A binder to the bacterial toxin Doc faces a mixed chemical problem. The site is mostly helical, bordered by strand and loop, and its nonpolar side chains lie among charged ones. Covering the former is favorable, but burying a charge is costly unless a partner replaces the lost water.

Target: MRCVAWRSEWRKRAALDLPQRLRVVHKLQLDELGGQEGVRDEGLLDSALQRPRNQWAYAQADPAMMAAVYAHGIAKNHPFIDGNKRTAGVVCDTFLALNGFLVEASNNEWYEAVLGLAAGEVSDQQFAQWLRDHLVESAR

Starting nanobody: QVQLQESGGGLVQAGGSLRLSCAASGSISIFQRMTWYRQAPGKQREWVATMDYFEIIAYASSVEGRFTLSRDNAKNTVYLQMNSLKPEDTAVYYCNLNFFFDEYWGQGTQVTVSS

The two are predicted to dock like this:
Amino acid sequence: MRCVAWRSEWRKRAALDLPQRLRVVHKLQLDELGGQEGVRDEGLLDSALQRPRNQWAYAQADPAMMAAVYAHGIAKNHPFIDGNKRTAGVVCDTFLALNGFLVEASNNEWYEAVLGLAAGEVSDQQFAQWLRDHLVESAR
Amino acid sequence: QVQLQESGGGLVQAGGSLRLSCAASGSISIFQRMTWYRQAPGKQREWVATMDYFEIIAYASSVEGRFTLSRDNAKNTVYLQMNSLKPEDTAVYYCNLNFFFDEYWGQGTQVTVSS
């Protein structure tokens, strides 16, 4: 048994807040770490953010699977000029936080998981399982 | 470069309280996560609490309800308020600041809870 239950009080906030929070964190990481900020292709970004919401409506995915599909979309579509691998990690982290979960993992574990996903060596399902194994519930 | 310095540790009776501080030399708003860990002698490091950039917080079950994580961006400082302390809370407490792929650690502050 490896699924994570949705936290009912949290579910609806992710769809409204995720794009705004993602852009904030994307800018912050580039301001600190360097690289050219900005969106290379708004259509690819919209697609990466919309596809998981459509799948959730039909596929009954748990929060971890949704987060994994968000991360894969950013990693695959490269909607930003720079920092897409970091932003792929950020988007799944932000989605989970908006749904009442935090991922407890070392920096190196995060890096390896996201790199594997971006390289196609780790599937969405495998990445989702890694997330499930590291989720903690945020305080009420 | 960001440098972290913990303070506020010490010796306290069981049932007492301490407030740990983690002061950053750079802006703390550049972190994705701020985490406290602790390590007792002879044991593996244990996760205690994490706060993300948007102040979403999670606690280990062993401290939930007793410990409260907060921050003051004006002072570039994160606080861990530890109430109802138990001898089992005795450890060196470490502050960790993570900005996805970049990680910073403090040197630790000793907390000792006497029975």

Numbering is sequential along each chain, not by an antibody scheme. All structures were computed, and binding outcomes were inferred from them without measurement.

## Round 1: Neighbors in CDR2

The binding prediction for Asp52 to Tyr with Tyr53 to Phe was a gain, and both were kept. Asp52 had sat near the target's like-charged Asp93, whereas tyrosine lay against Asp93, Ala97 and Leu102. Ring 53 shifted from target Val24 and Leu28 to Val25 and Val90. Relief of repulsion plausibly helped, though neither mutation was tested alone.

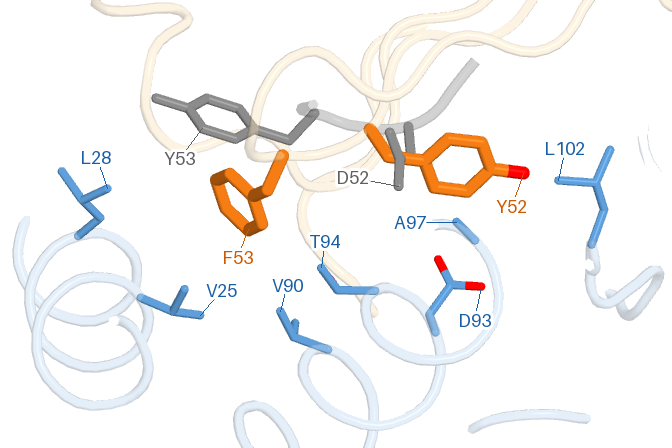
Asp52 to Tyr and Tyr53 to Phe near target Val25 and Asp93, with old side chains gray, new ones orange and target residues blue. The close-ups each come from a single predicted structure, whose polar contacts are dashed; the description keeps to bonds found in a majority of the models.

## Round 2: Smaller residues

With Ser29 to Gly and Phe100 to Ser, the binder was expected to grip more loosely than the best design so far. In CDR3, Phe100 had covered target Gly89, Val90, Asp93 and Trp110. Serine hydrogen-bonded to target Gln29 but abandoned that patch. Position 29 remained peripheral.

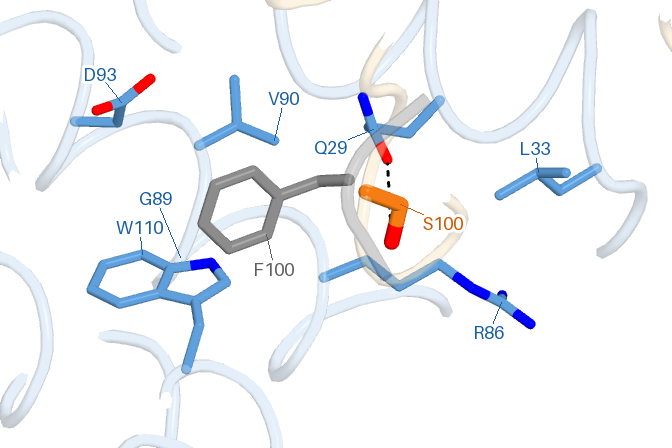
Phe100 to Ser near target Gln29, Arg86 and Trp110.

## Round 3: Hydroxyls in CDR3

The variant combining Phe100 to Ser with Glu103 to Tyr lost on predicted affinity. Tyrosine rested on target Asn107 and serine bonded to target Arg86, but the patch was again vacated, suggesting that position 100 needed nonpolar bulk.

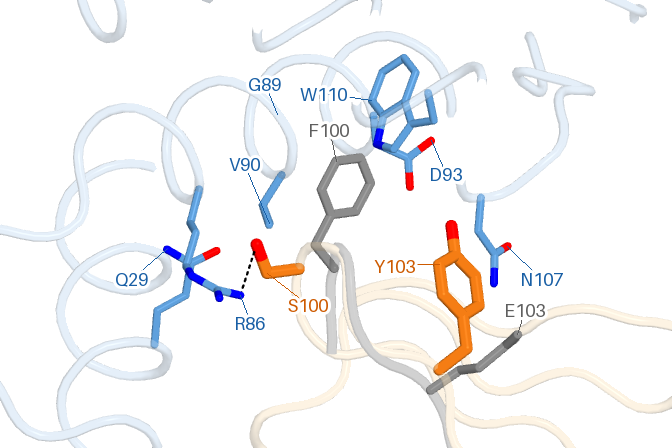
Phe100 to Ser and Glu103 to Tyr near target Arg86 and Asn107.

## Round 4: An arginine and two rings

For Arg33 to Gln, Phe99 to Tyr and Phe101 to Leu, the prediction was a large loss. Arg33, in CDR1, had formed a salt bridge with target Asp93, and Phe101 had nestled against target Trp110 and Tyr111. The variant could not be placed reliably, leaving its contacts unknown.

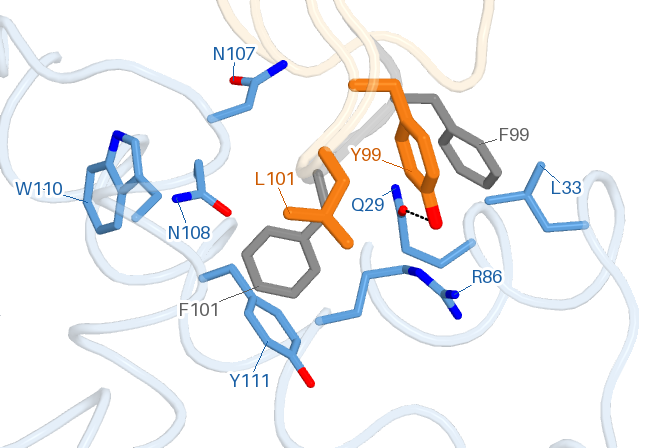
Phe99 to Tyr and Phe101 to Leu near target Leu33 and Tyr111.

## Round 5: The end of CDR2

Ile57 to Val with Ala58 to Asp loosened the modelled grip. Position 57 still grazed target Arg140, and position 58 still met target Leu102. A carboxylate beside leucine may have paid for shedding water without gaining a partner.

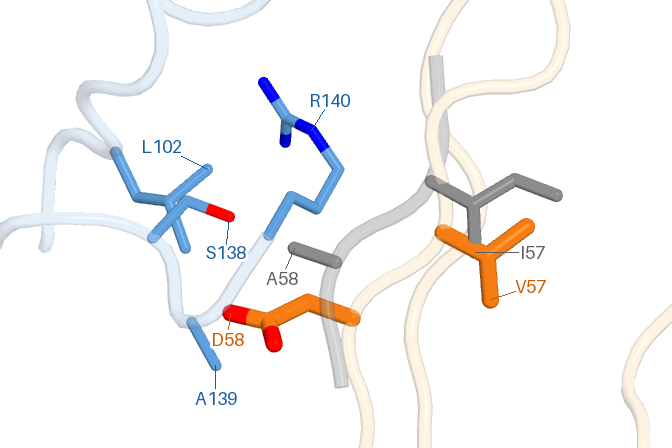
Ile57 to Val and Ala58 to Asp near target Leu102 and Arg140.

## Round 6: Across two loops

Together, Tyr52 to Arg, Ile57 to Val and Asp102 to Glu lost heavily on computed affinity. Tyr52 had covered target Asp93 and Ala97, while Asp102 had paired with target Arg86. No dependable complex emerged to explain the loss.

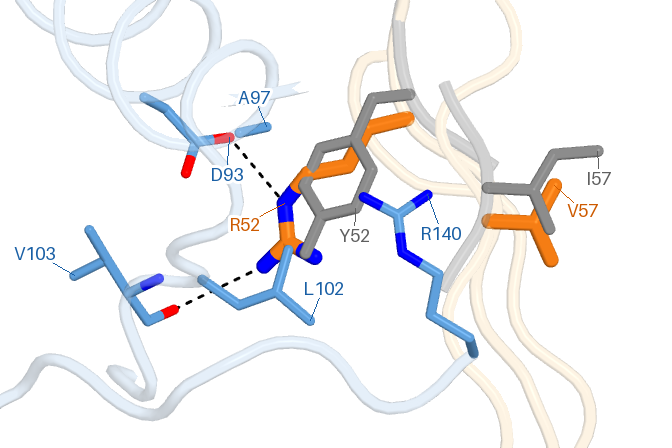
Tyr52 to Arg and Ile57 to Val near target Asp93 and Arg140.

## Round 7: Three phenylalanines

The forecast for Phe54 to Leu, Phe99 to Pro and Phe101 to Met was a large loss. Leu54 retained target Arg21 but released Val25 and Thr94, and Met101 held only target Tyr111. The backbone hydrogen bond from position 99 to target Arg86 vanished, perhaps because proline constrained the loop.

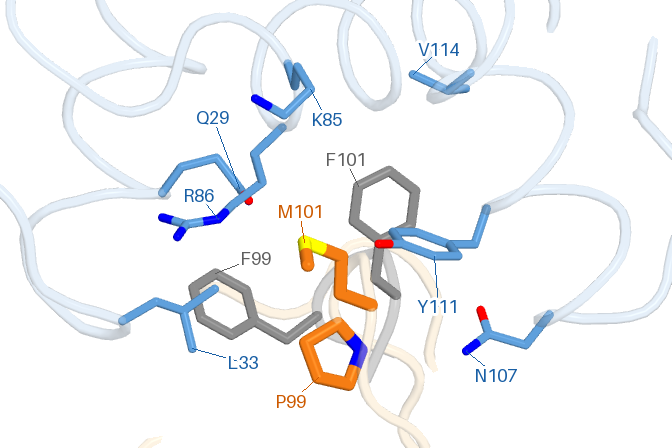
Phe99 to Pro and Phe101 to Met near target Arg86 and Tyr111.

## Round 8: Added positive charge

After Phe54 to Arg, Asn98 to Arg and Phe101 to Met, a far weaker grip was predicted. Phe54 had lain against target Arg21, and Asn98 had bonded to target Asn107. Repulsion and crowding were possible, but the binding geometry was too uncertain to tell.

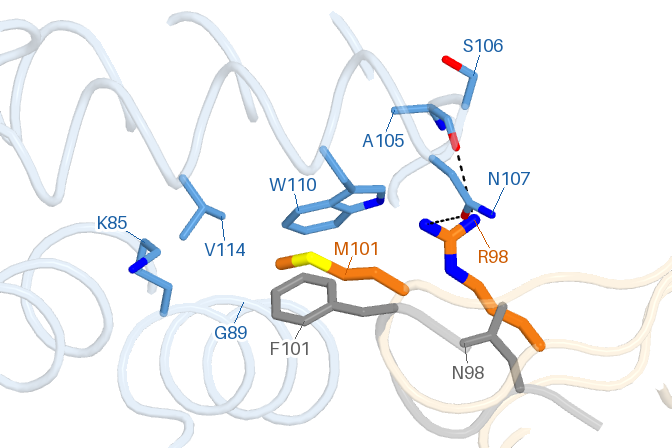
Asn98 to Arg and Phe101 to Met near target Asn107 and Trp110.

## Round 9: Aromatic positions

The variant with Phe53 to Val, Tyr59 to Pro and Phe101 to Tyr fell behind on predicted affinity. Val53 traded target Val25 for Thr94, and position 59 stayed marginal. Phe101 had touched target Lys85, Arg86, Trp110, Tyr111 and Val114. Tyrosine kept only Tyr111, suggesting a poor fit for its hydroxyl.

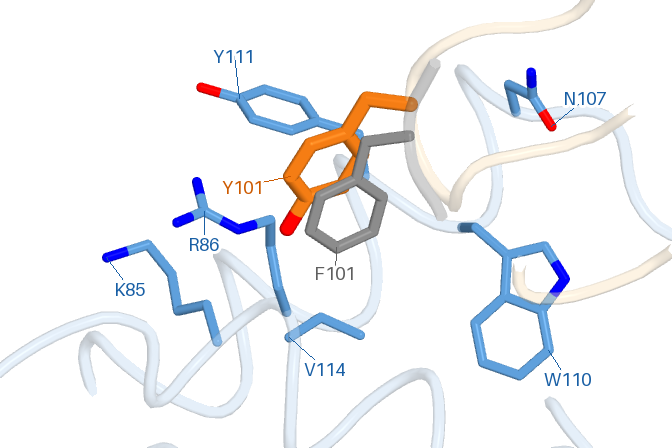
Phe101 to Tyr near target Trp110, Tyr111 and Val114.

## Round 10: Nonpolar exchanges

Ala58 to Ile with Phe100 to Met brought a predicted gain, and both were carried forward. Isoleucine kept target Leu102 and reached Ser138. Methionine preserved the ring's contacts and also settled against target Arg86. Either added bulk at 58 or flexibility at 100 could have improved the fit.

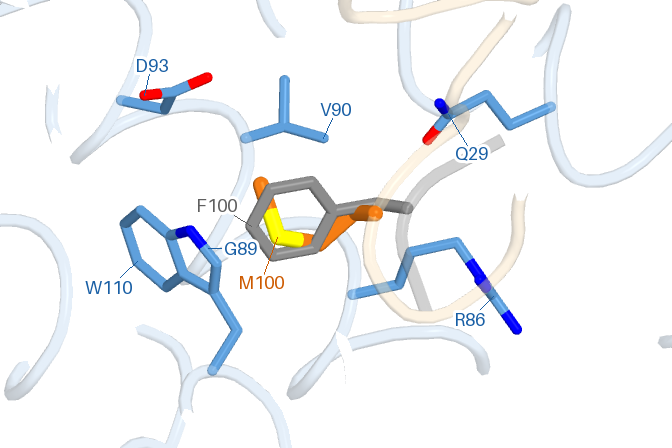
Phe100 to Met near target Arg86, Val90 and Trp110.

## Round 11: Within CDR3

With Asn98 to Gln, Met100 to Phe and Phe101 to Leu, the expected grip was far looser than that of the best design so far. Gln98 lost the hydrogen bond to target Asn107, and Leu101 touched only target Tyr111. Phe100 did not regain its earlier patch, suggesting that these neighbors positioned one another.

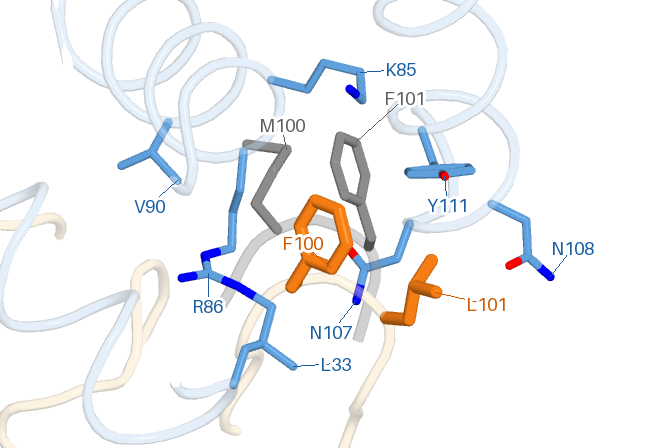
Met100 to Phe and Phe101 to Leu near target Arg86 and Tyr111.

## Round 12: Rings to amides

Phe54 to Asn with Phe99 to Asn lost on modelled affinity. Asn54 gave up target Val25 and Thr94. Asn99 added a hydrogen bond to target Arg86 but left Leu33. The new bond apparently did not repay the lost nonpolar contact.

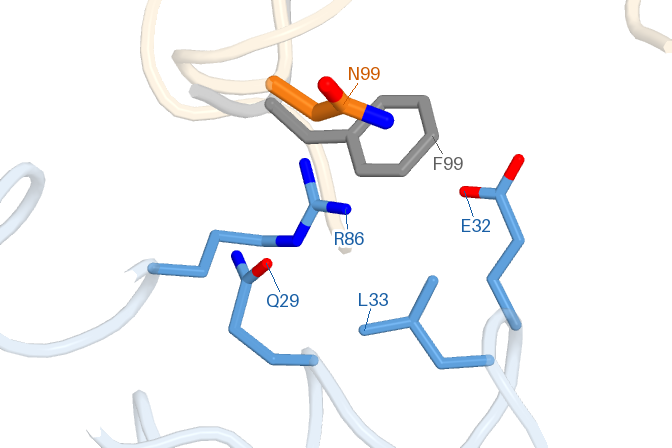
Phe99 to Asn near target Leu33 and Arg86.

## Round 13: All three loops

The prediction for Ile30 to Met, Ile58 to Pro and Phe101 to Asn was a steep loss. Met30 let go of target Leu28, Pro58 lost target Ser138, and Asn101 retained only target Tyr111. Backbone bonds from binder positions 99 and 100 to target Arg86 also disappeared, suggesting that CDR3 had shifted.

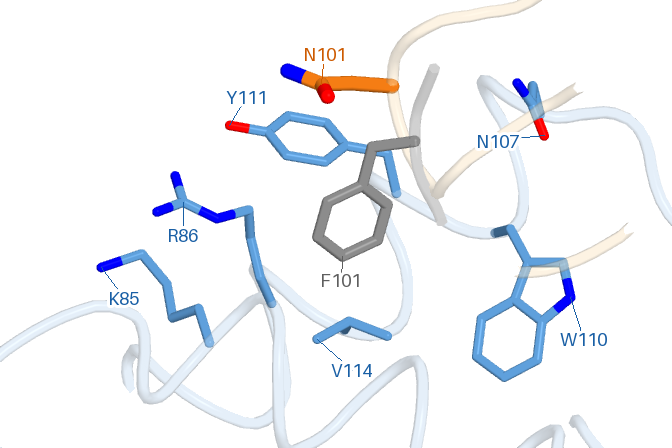
Phe101 to Asn near target Arg86, Trp110 and Tyr111.

## Round 14: Polar substitutions

Gln32 to His, Phe99 to Asp and Glu103 to Ser were predicted to tighten the grip, and all were kept. His32 lay against target Val90, Asp93 and Thr94, preserving a hydrogen bond to Asp93. Ser103 maintained the bond to target Asn107.

Asp99 still touched target Leu33 and formed a salt bridge with Arg86, which binder Asp102 relinquished. That charge pairing might explain why aspartate fared better than asparagine, although the accompanying mutations differed.

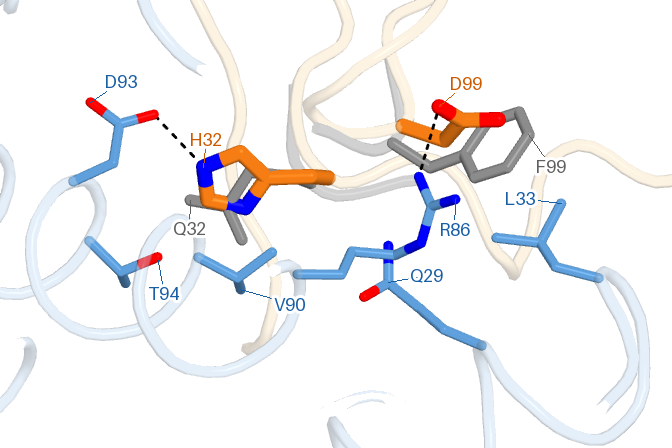
Gln32 to His and Phe99 to Asp near target Arg86 and Asp93.

## Round 15: Same charges, different shapes

Against the best design so far, Arg33 to Lys with Glu55 to Asp lost on predicted affinity. Lysine kept the salt bridge to target Asp93 but not the hydrogen bond to the target's Val103 backbone. Position 55 made no lasting contact either way, so arginine's branched head, able to serve both partners, probably mattered.

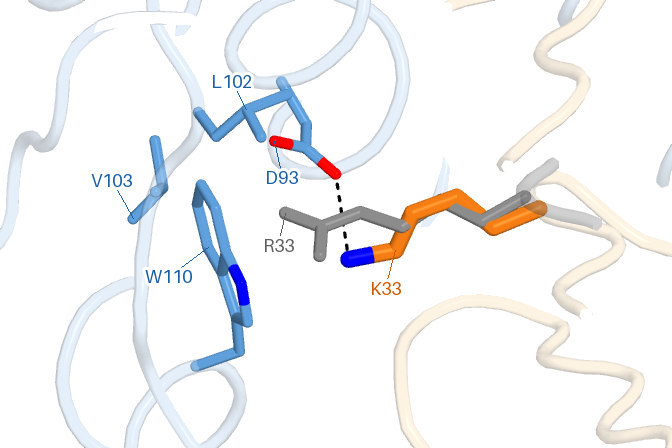
Arg33 to Lys near target Asp93 and Val103.

## Round 16: Two isoleucines

The computed result for Ile30 to Thr with Ile56 to Val was a loss. Thr30 added a hydrogen bond to target Glu32, and Val56 still met target Ala97 and Leu98. These contacts did not explain the result, although binder positions 52 to 54 each lost some packing.

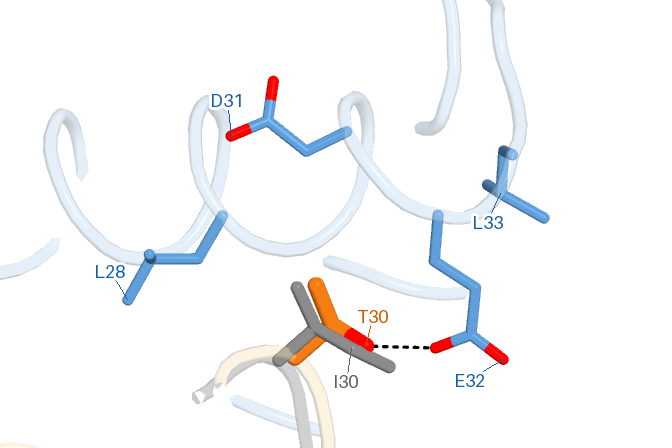
Ile30 to Thr near target Leu28 and Glu32.

## Round 17: Positions 33 and 101

With Arg33 to Asn and Phe101 to Ile, the binder was expected to hold far more loosely. The short, neutral Asn33 scarcely reached target Asp93, and Ile101 left target Lys85 and Tyr111 for Leu33 and Asn107. Losing the salt bridge and losing the ring could both have contributed.

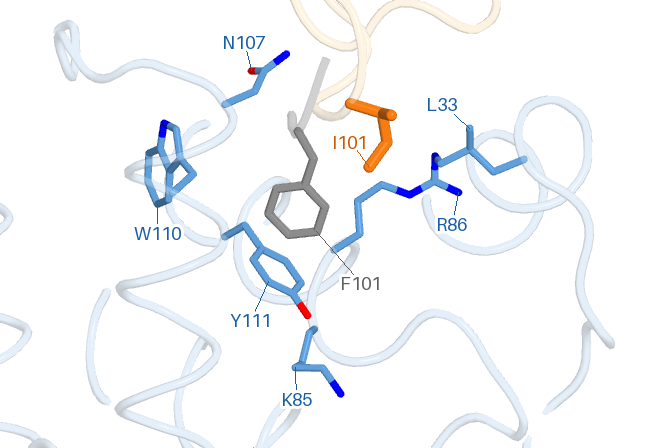
Phe101 to Ile near target Leu33, Arg86 and Tyr111.

## What the target wanted

The best design overall came from round 14 and was predicted to bind far better than the start, with a confidently modelled interface. It carried Asp52 to Tyr, Tyr53 to Phe, Ala58 to Ile, Phe100 to Met, Gln32 to His, Phe99 to Asp and Glu103 to Ser.

Final nanobody: QVQLQESGGGLVQAGGSLRLSCAASGSISIFHRMTWYRQAPGKQREWVATMYFFEIIIYASSVEGRFTLSRDNAKNTVYLQMNSLKPEDTAVYYCNLNDMFDSYWGQGTQVTVSS

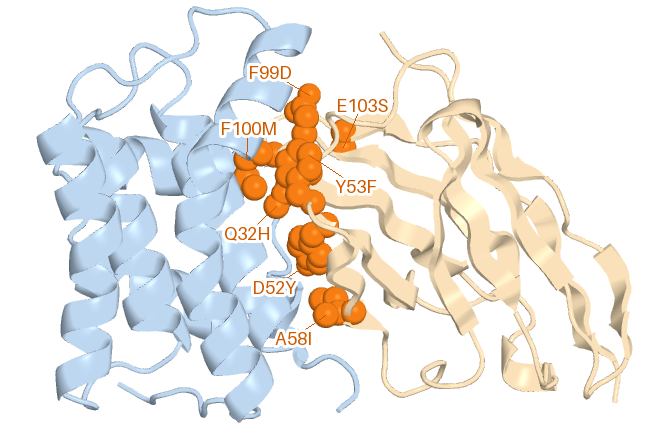
The final complex, with the target pale blue, the binder pale orange and side chains that differ from the start as orange spheres.

The predictions favored partners for the target's charges: binder Arg33 and His32 at target Asp93, and binder Asp99 at target Arg86, with binder Asn98 bonding to target Asn107. Around these, they favored a binder with aromatic rings at 52 to 54, isoleucine at 30, 56 and 58, a sizeable nonpolar side chain such as methionine at 100, and phenylalanine at 101.

They disfavored acids at 52 or 58, serine at 100, the prolines tried, and every tested replacement of Arg33, Phe54 or Phe101. Because mutations always came in groups, each single-position preference remained an inference.